The target is a LAGLIDADG domain-containing homing endonuclease from the Parcubacteria group, or possibly one domain of that protein. The site is a helical surface that mixes acidic, basic and nonpolar side chains, and the binder is a nanobody.

Target sequence: MGSRPNKLNLAYIAGFLDGDGSLMLQVKRRSDIKKGWRLMATICFYQDSHHDKPLYWIRKQLDIGYISKRNDNITELRINGFEQIGQILEELLPFLRFKKRQARKMIKCLNFLLVKGKNLGKQDCEKIIDYLQSVQNLNYRSHHKRTRKDLLKIFGLTP

Starting nanobody: QVQLVESGGGSVQAGGSLRLSCAASGKLILVNYLGWFRQAPGKEREGVAALERVDGDTYYADSVKGRFTVSLDNAKNTVYLQMNSLKPEDTALYYCAALLISDRITIDPSKYDYWGQGTQVTVSA

In silico complex, binder last:
Amino acid sequence: MGSRPNKLNLAYIAGFLDGDGSLMLQVKRRSDIKKGWRLMATICFYQDSHHDKPLYWIRKQLDIGYISKRNDNITELRINGFEQIGQILEELLPFLRFKKRQARKMIKCLNFLLVKGKNLGKQDCEKIIDYLQSVQNLNYRSHHKRTRKDLLKIFGLTP
Amino acid sequence: QVQLVESGGGSVQAGGSLRLSCAASGKLILVNYLGWFRQAPGKEREGVAALERVDGDTYYADSVKGRFTVSLDNAKNTVYLQMNSLKPEDTALYYCAALLISDRITIDPSKYDYWGQGTQVTVSA
């Protein structure tokens, strides 16, 4: 029974993502799991909390995400999930301008992660690091980028 | 978890045109490449064309370059093969196939993971 947003609504959402959103691919250290790390993919939309109604409309259109208000008067709509983000980005891709290259890289990374699942060898982890660096380097607003040396340590690939 | 259904096959005289369609469904985020293949009677299956789903890069067998065009309509999740200037040698059962992961575009049938049922193309002299 769910309906997909029409092209006009997708174009609006893509424009919003280009202007006031971010695409993030992040790794977290995890001592509570065997491999020691976990990847997260995030689409985030931001708006001044006094003008945040469009975020509720975007969430309704995409039928996913959590809205939270920060203490600095910014409201966020955050979307997680590899498969869900992959589908959303594929629909937005024709309408993206500023983040089109980043979205392409993220879709390719999500494709890789979903196909490989738990069957990750050393070469697979090195490719994941390449994706992390690619997405990180295309994020014009990021001030804190992990080095490849740091990523190798997180993945347990240092000699 | 990917399903592929070909259509658009038929009979045509040499010099004519046909457009094949392959409707894809399932977990399409898993698919990196889509390809067209063919198998003529008494021959092994051979690659015809391939398309990279995200970037749109294409690759063609030498025997079809300039005559065949592969394309993708993302809104319909449908890959097409436009076949122009058809020759009797193009007569074959045409298959659509999906490749989940590869380091490079390929028309090697042994690399492809999911296959459609095929659609017959017959080109008469």
């Amino acid at each position: 029974m769910g309906s997909r947003p029409n092209k006009l609504n997708l174009a609006y959402i893509a424009g919003f993502l280009d202007g006031d959103g971010s695409l993030m691919l992040q790794v977290k250290r995890r001592s509570d799991i065997k491999k020691g790390w976990r990847l997260m993919a995030t689409i985030c939309f931001y708006q001044d909390s006094h003008h945040d109604k469009p975020l509720y409309w975007i969430r309704k259109q995409l039928d996913i995400g959590y809205i939270s208000k920060r203490n600095d008067n910014i409201t966020e709509l955050r979307i997680n999930g590899f498969e869900q983000i992959g589908q959303i980005l594929e629909e937005l891709l024709p309408f993206l301008r500023f983040k089109k290259r980043q979205a392409r890289k993220m879709i390719k990374c999500l494709n890789f992660l979903l196909v490989k699942g738990k069957n990750l060898g050393k070469q697979d982890c090195e490719k994941i690091i390449d994706y992390l660096q690619s997405v990180q380097n295309l994020n014009y607003r990021s001030h804190h980028k992990r080095t490849r040396k740091d990523l190798l340590k997180i993945f347990g690939l240092t000699p | 978890q990917v399903q592929l259904v070909e259509s658009g096959g038929g009979s045509v005289q040499a010099g004519g045109s046909l457009r094949l369609s392959c409707a894809a469904s399932g977990k399409l985020i898993l698919v990196n490449y889509l390809g067209w293949f063919r198998q003529a009677p008494g021959k092994e299956r051979e690659g015809v064309a391939a398309l990279e789903r995200v970037d749109g890069d294409t690759y063609y067998a030498d025997s079809v370059k300039g005559r065949f065009t592969v394309s993708l309509d993302n809104a319909k999740n449908t890959v097409y093969l436009q076949m122009n200037s058809l020759k009797p040698e193009d007569t074959a059962l045409y298959y659509c196939a999906a490749l989940l992961i590869s380091d490079r575009i390929t028309i090697d049938p042994s690399k492809y993971d999911y296959w459609g049922q095929g659609t017959q193309v017959t080109v008469s002299a």

All structures here are computer models of the complex, and all binding outcomes are predicted from them rather than measured. Residues are numbered sequentially along each chain, not by an antibody scheme. Every edit is made in the nanobody, starting from the running best.

The first design is p.Tyr33Ile, at a CDR1 tyrosine with no lasting target contact. It would seem that this edit leaves predicted affinity higher, and it is carried forward. The isoleucine also stays clear of the target, so contacts do not explain the gain.

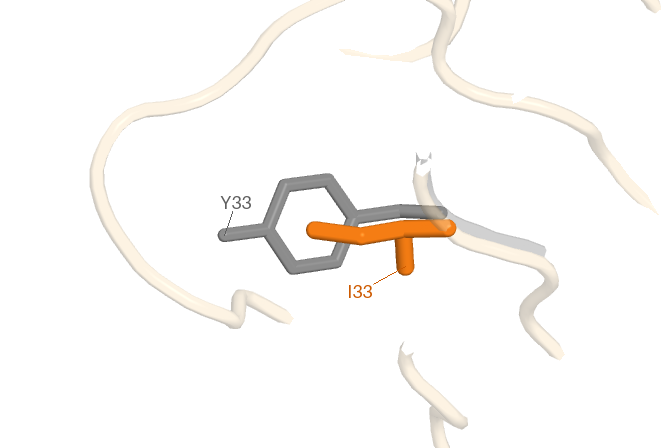
The p.Tyr33Ile edit, with the old side chain gray and the new one orange; target residues, blue in close-ups, are too distant to appear. Here and below, any dashes link polar atoms that lie close in one sampled model; the text goes by what most predictions agree on, which may be fewer bonds.

Next comes p.Arg53Pro/p.Leu100Tyr. The CDR2 arginine forms a salt bridge with target Glu90, and the CDR3 leucine rests against target Val115. The predicted outcome for engagement of the target is a large loss, and both edits are dropped. The nanobody can no longer be placed reliably. A missing salt bridge, a constrained backbone or a bulky ring could each be responsible.

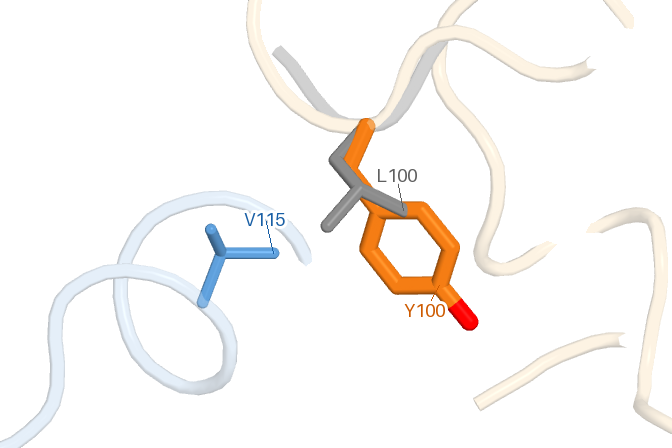
The p.Leu100Tyr edit beside target Val115, with the variant superimposed on the earlier pose.

The design p.Leu30Tyr/p.Val31Ile alters CDR1. The leucine lies against target Leu114 and Val115 and hydrogen-bonds through its backbone to target Asn111, which the valine only grazes. If tested, the pair should come out ahead of the running best, and both edits are kept. Tyr30 retains the Asn111 and Leu114 contacts and trades Val115 for packing and a hydrogen bond with target Glu83. Target Asn111 also gains packing from binder Ile29 and a backbone hydrogen bond from binder Leu100. Ile31 remains peripheral, so the tyrosine is the likelier contributor, although this design cannot separate the two.

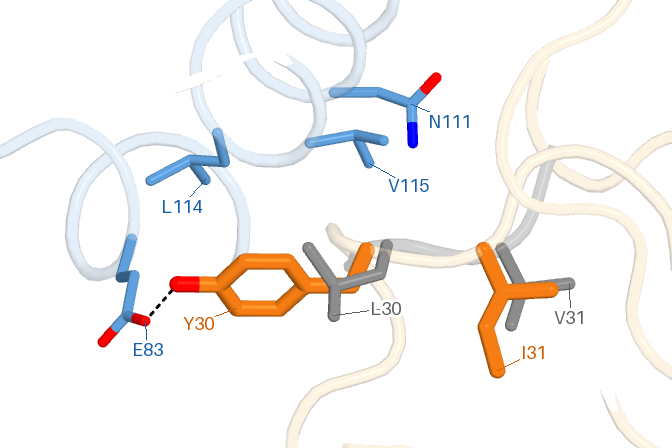
The p.Leu30Tyr/p.Val31Ile edits with target Glu83, Asn111, Leu114 and Val115.

In CDR3, p.Ile101Trp replaces a side chain nestled against target Phe112, Val115 and Lys116. This would seem to leave predicted affinity about where it was, so isoleucine stays. Tryptophan keeps those contacts and also reaches target Lys127. There is apparently room for a larger group, but little reward.

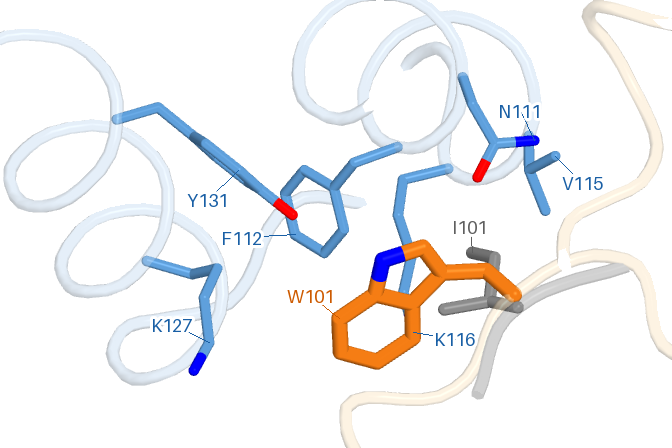
The p.Ile101Trp edit among target residues including Phe112, Val115, Lys116 and Lys127.

With p.Asn32Pro/p.Ile101Asn, the same isoleucine changes along with a CDR1 asparagine that skims target Asn111. The computed outcome for engagement is a large loss, and neither edit is kept. No dependable binding arrangement emerges. Asparagine may cover the nonpolar patch poorly, proline may distort CDR1, or both.

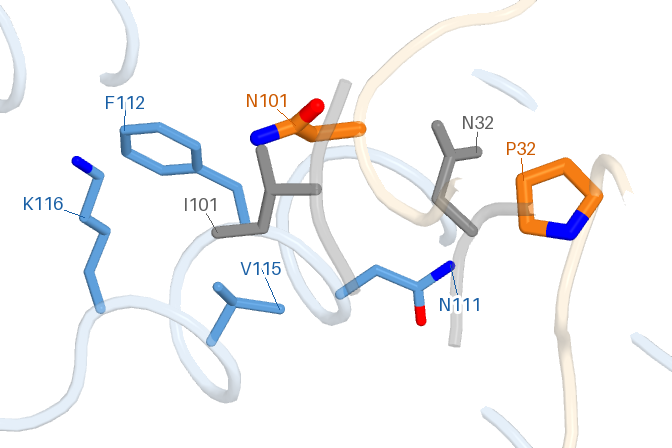
The p.Asn32Pro/p.Ile101Asn edits with target Asn111, Phe112, Val115 and Lys116.

Now consider p.Leu100Lys, where the leucine contacts target Val115 and bonds through its backbone to target Asn111. If tested, this design should come out roughly level with the running best, which is retained. Lysine preserves both interactions, plausibly because its long hydrocarbon stem can stand in for leucine and the backbone bond needs no particular side chain.

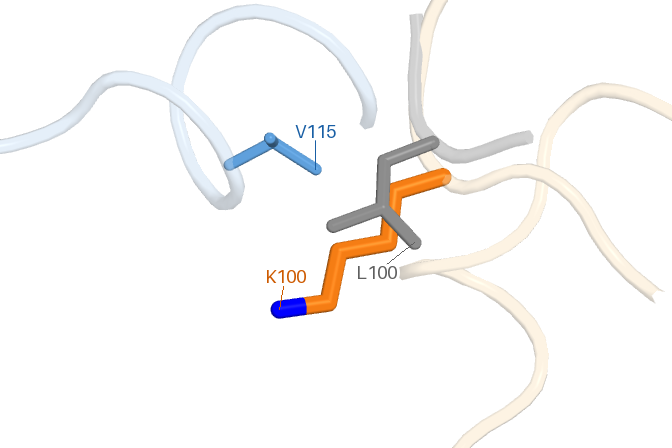
The p.Leu100Lys edit beside target Val115.

In CDR2, p.Glu52Asp shortens an acidic residue that only brushes target Lys108. It would seem to leave predicted affinity far lower, so glutamate stays. Aspartate does form a salt bridge with Lys108, and other contacts appear, but binder Ile29 loses packing against target Asn111 and Leu114, as does binder Lys27 against target Glu83. The shorter bridge may pull the nanobody into a position that costs CDR1 more than CDR2 gains.

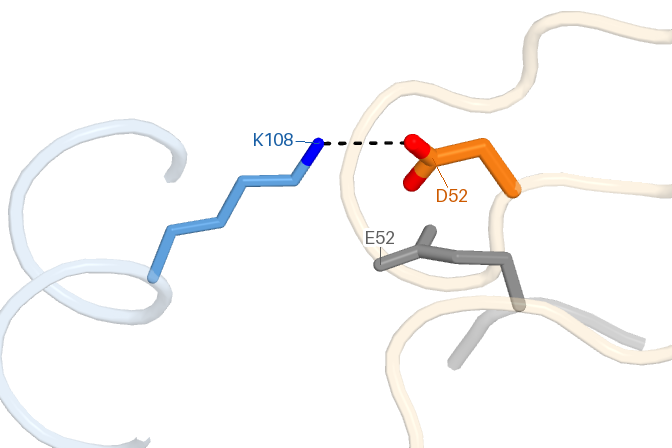
The p.Glu52Asp edit beside target Lys108.

The design p.Tyr30Leu/p.Asp55Pro changes the tyrosine spanning target Glu83 and Leu114, and a CDR2 aspartate that currently pairs with target Arg104 and Lys108. Its predicted outcome is a large loss of engagement, and it is set aside. Leu30 resumes its original contacts, without Glu83. Proline leans on Arg104 but forms no salt bridge, and binder Val54 loses Lys108, although binder Glu52 now pairs with that lysine. Lost polar interactions in either loop could account for the result.

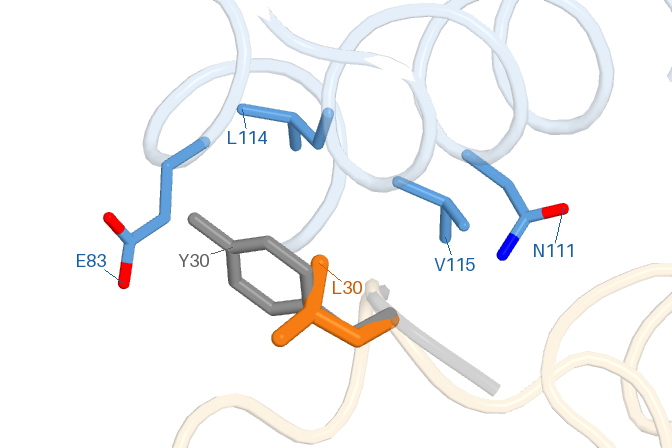
The p.Tyr30Leu edit with target Glu83, Asn111, Leu114 and Val115.

Back in CDR1, p.Leu28Pro replaces a leucine in marginal contact with target Glu90. If tested, it should come out far behind the running best, so leucine remains. Proline makes no persistent target contact. So small a contact change hardly explains the result; proline's restricted backbone may disturb the loop.

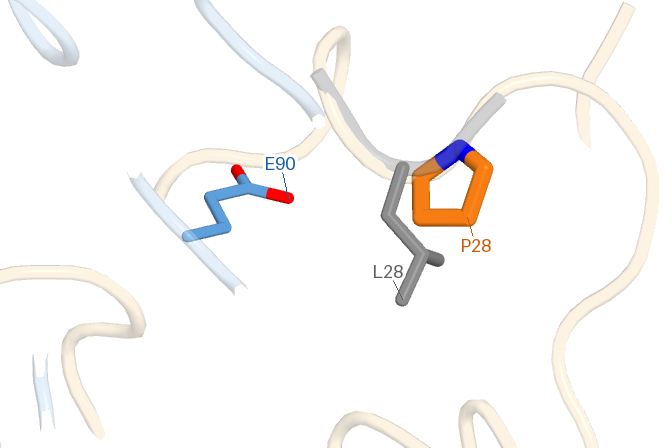
The p.Leu28Pro edit near target Glu90.

The single edit p.Asp55Ser returns to the aspartate that bridges target Arg104 and Lys108. It would seem to leave modelled affinity lower, and it is dropped. Serine scarcely reaches Arg104. Binder Glu52 picks up Lys108 and binder Tyr30 gains target Val115, but these apparently cannot replace a negative charge beside two basic residues.

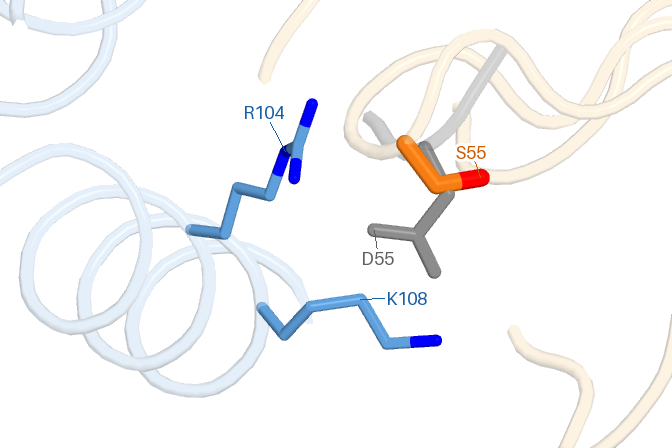
The p.Asp55Ser edit with target Arg104 and Lys108.

In p.Tyr30Met, the residue replaced hydrogen-bonds to target Glu83 and lies against both it and Leu114. The expected outcome for engagement is a loss, so tyrosine stays. Methionine behaves like the original leucine, contacting target Asn111, Leu114 and Val115 but missing Glu83, while binder Ile29 loses its packing against Asn111. Nonpolar contact alone seems to do only part of the tyrosine's job.

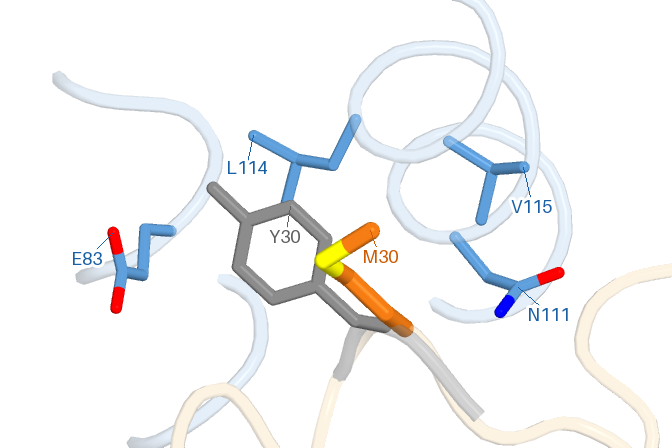
The p.Tyr30Met edit with target Glu83, Asn111, Leu114 and Val115.

The edit p.Asn32Leu changes the CDR1 asparagine that lightly touches target Asn111. If tested, it should come out ahead of the running best, and it is carried forward. Leucine settles against target Lys108, probably along its hydrocarbon stem. Binder Glu52 gains a salt bridge to that lysine, binder Val54 a backbone hydrogen bond to target Arg104, and binder Ile101 contact with target Asn111. One added nonpolar contact may thus help seat the neighbouring loops.

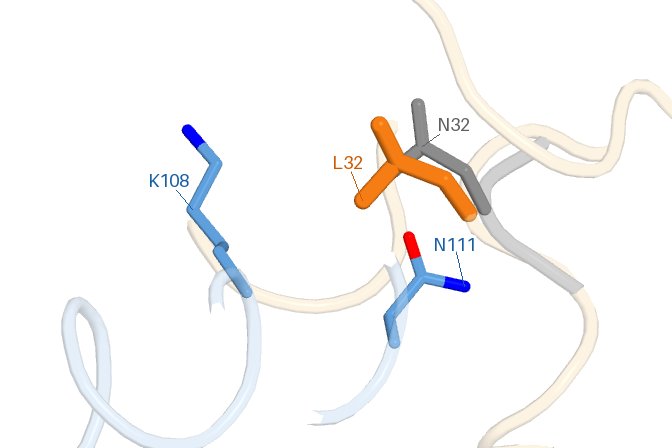
The p.Asn32Leu edit with target Lys108 and Asn111.

Next, p.Ile29Tyr replaces a CDR1 residue that fits against target Gly86, Asn111 and Leu114, with a backbone bond to Asn111. This would seem to leave predicted affinity much lower, so isoleucine is retained. Tyrosine keeps Leu114 and the backbone bond but otherwise shifts to target Glu83, Gln87 and Glu90. Binder Lys27 loses its salt bridge to Glu83, and binder Tyr30 loses hold of that residue too. The ring is probably too large for the space over the glycine and displaces its neighbours.

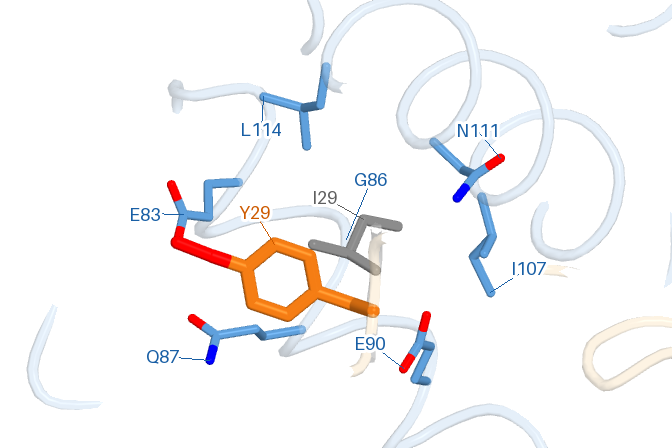
The p.Ile29Tyr edit among target residues including Glu83, Gly86, Gln87, Glu90, Asn111 and Leu114.

With p.Arg53Ala, the CDR2 arginine paired with target Glu90 changes alone. The predicted outcome for engagement is a large loss, and arginine stays. Alanine has no stable target contact. Binder Ile29 picks up Glu90, but the recently gained links from binder Val54 to target Arg104 and from binder Ile101 to target Asn111 disappear. The salt bridge likely anchors the loop, which also fits the earlier design with proline here.

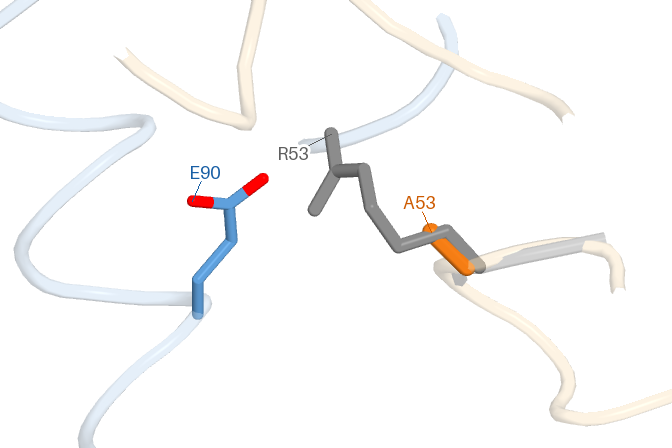
The p.Arg53Ala edit beside target Glu90.

The design p.Tyr30Gln puts a flexible polar side chain in place of the ring that contacts target Glu83 and Leu114. If tested, it should come out behind the running best, and it is not kept. Glutamine lies against target Leu114 and Val115 with a backbone bond to Asn111, while binder Ile29 and Ile101 lose packing against that asparagine. Like leucine and methionine, it misses Glu83, suggesting that tyrosine's reach and rigidity matter alongside its ability to hydrogen-bond.

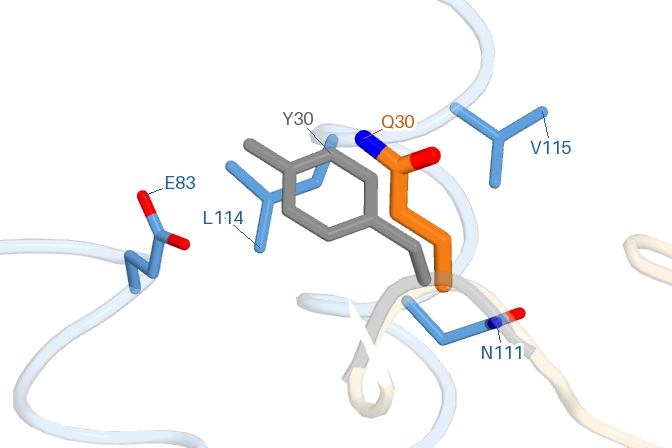
The p.Tyr30Gln edit with target Glu83, Asn111, Leu114 and Val115.

The best design overall carries p.Leu30Tyr/p.Val31Ile/p.Asn32Leu/p.Tyr33Ile. It is predicted to bind far better than the starting nanobody, and its interface is modelled with confidence.

Final nanobody: QVQLVESGGGSVQAGGSLRLSCAASGKLIYILILGWFRQAPGKEREGVAALERVDGDTYYADSVKGRFTVSLDNAKNTVYLQMNSLKPEDTALYYCAALLISDRITIDPSKYDYWGQGTQVTVSA

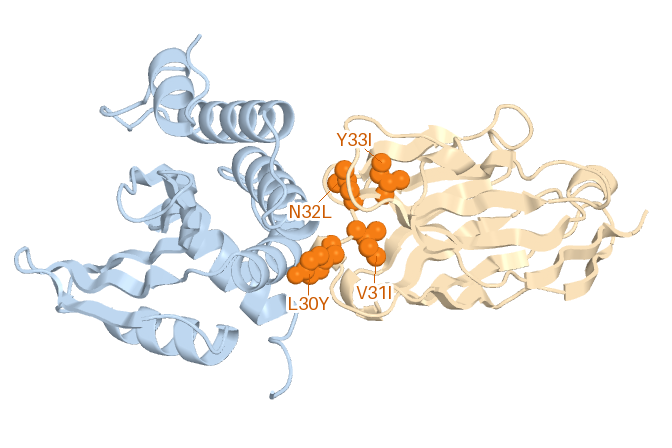
The whole final complex, with the target pale blue, the binder pale orange and side chains that differ from the start as orange spheres.

Against this target, the predictions favor nonpolar packing flanked by complementary charges. In CDR1, that means isoleucine at 29 over target Gly86, tyrosine at 30 spanning target Glu83 and Leu114, and leucine at 32 against target Lys108. Isoleucine is preferred to tyrosine at 33 without evident contact. In CDR3, position 101 accepts isoleucine or tryptophan over target Phe112 and Val115, and position 100 accepts leucine or lysine. The backbones at 29 and 100 hold target Asn111.

Among the charges, the predictions favor binder Arg53 facing target Glu90, and binder Glu52 and Asp55 facing target Lys108. Binder Lys27 and Asp103 pair with target Glu83 and Lys127, and binder Val54 covers target Ile107, though none of these three is varied. The changes to avoid are removing the charge at 53 or 55, shortening the acid at 52, putting a bulky ring at 29 and giving up the tyrosine at 30. Every design with a new loop proline is also predicted to fare far worse, although only at position 28 is that edit made alone.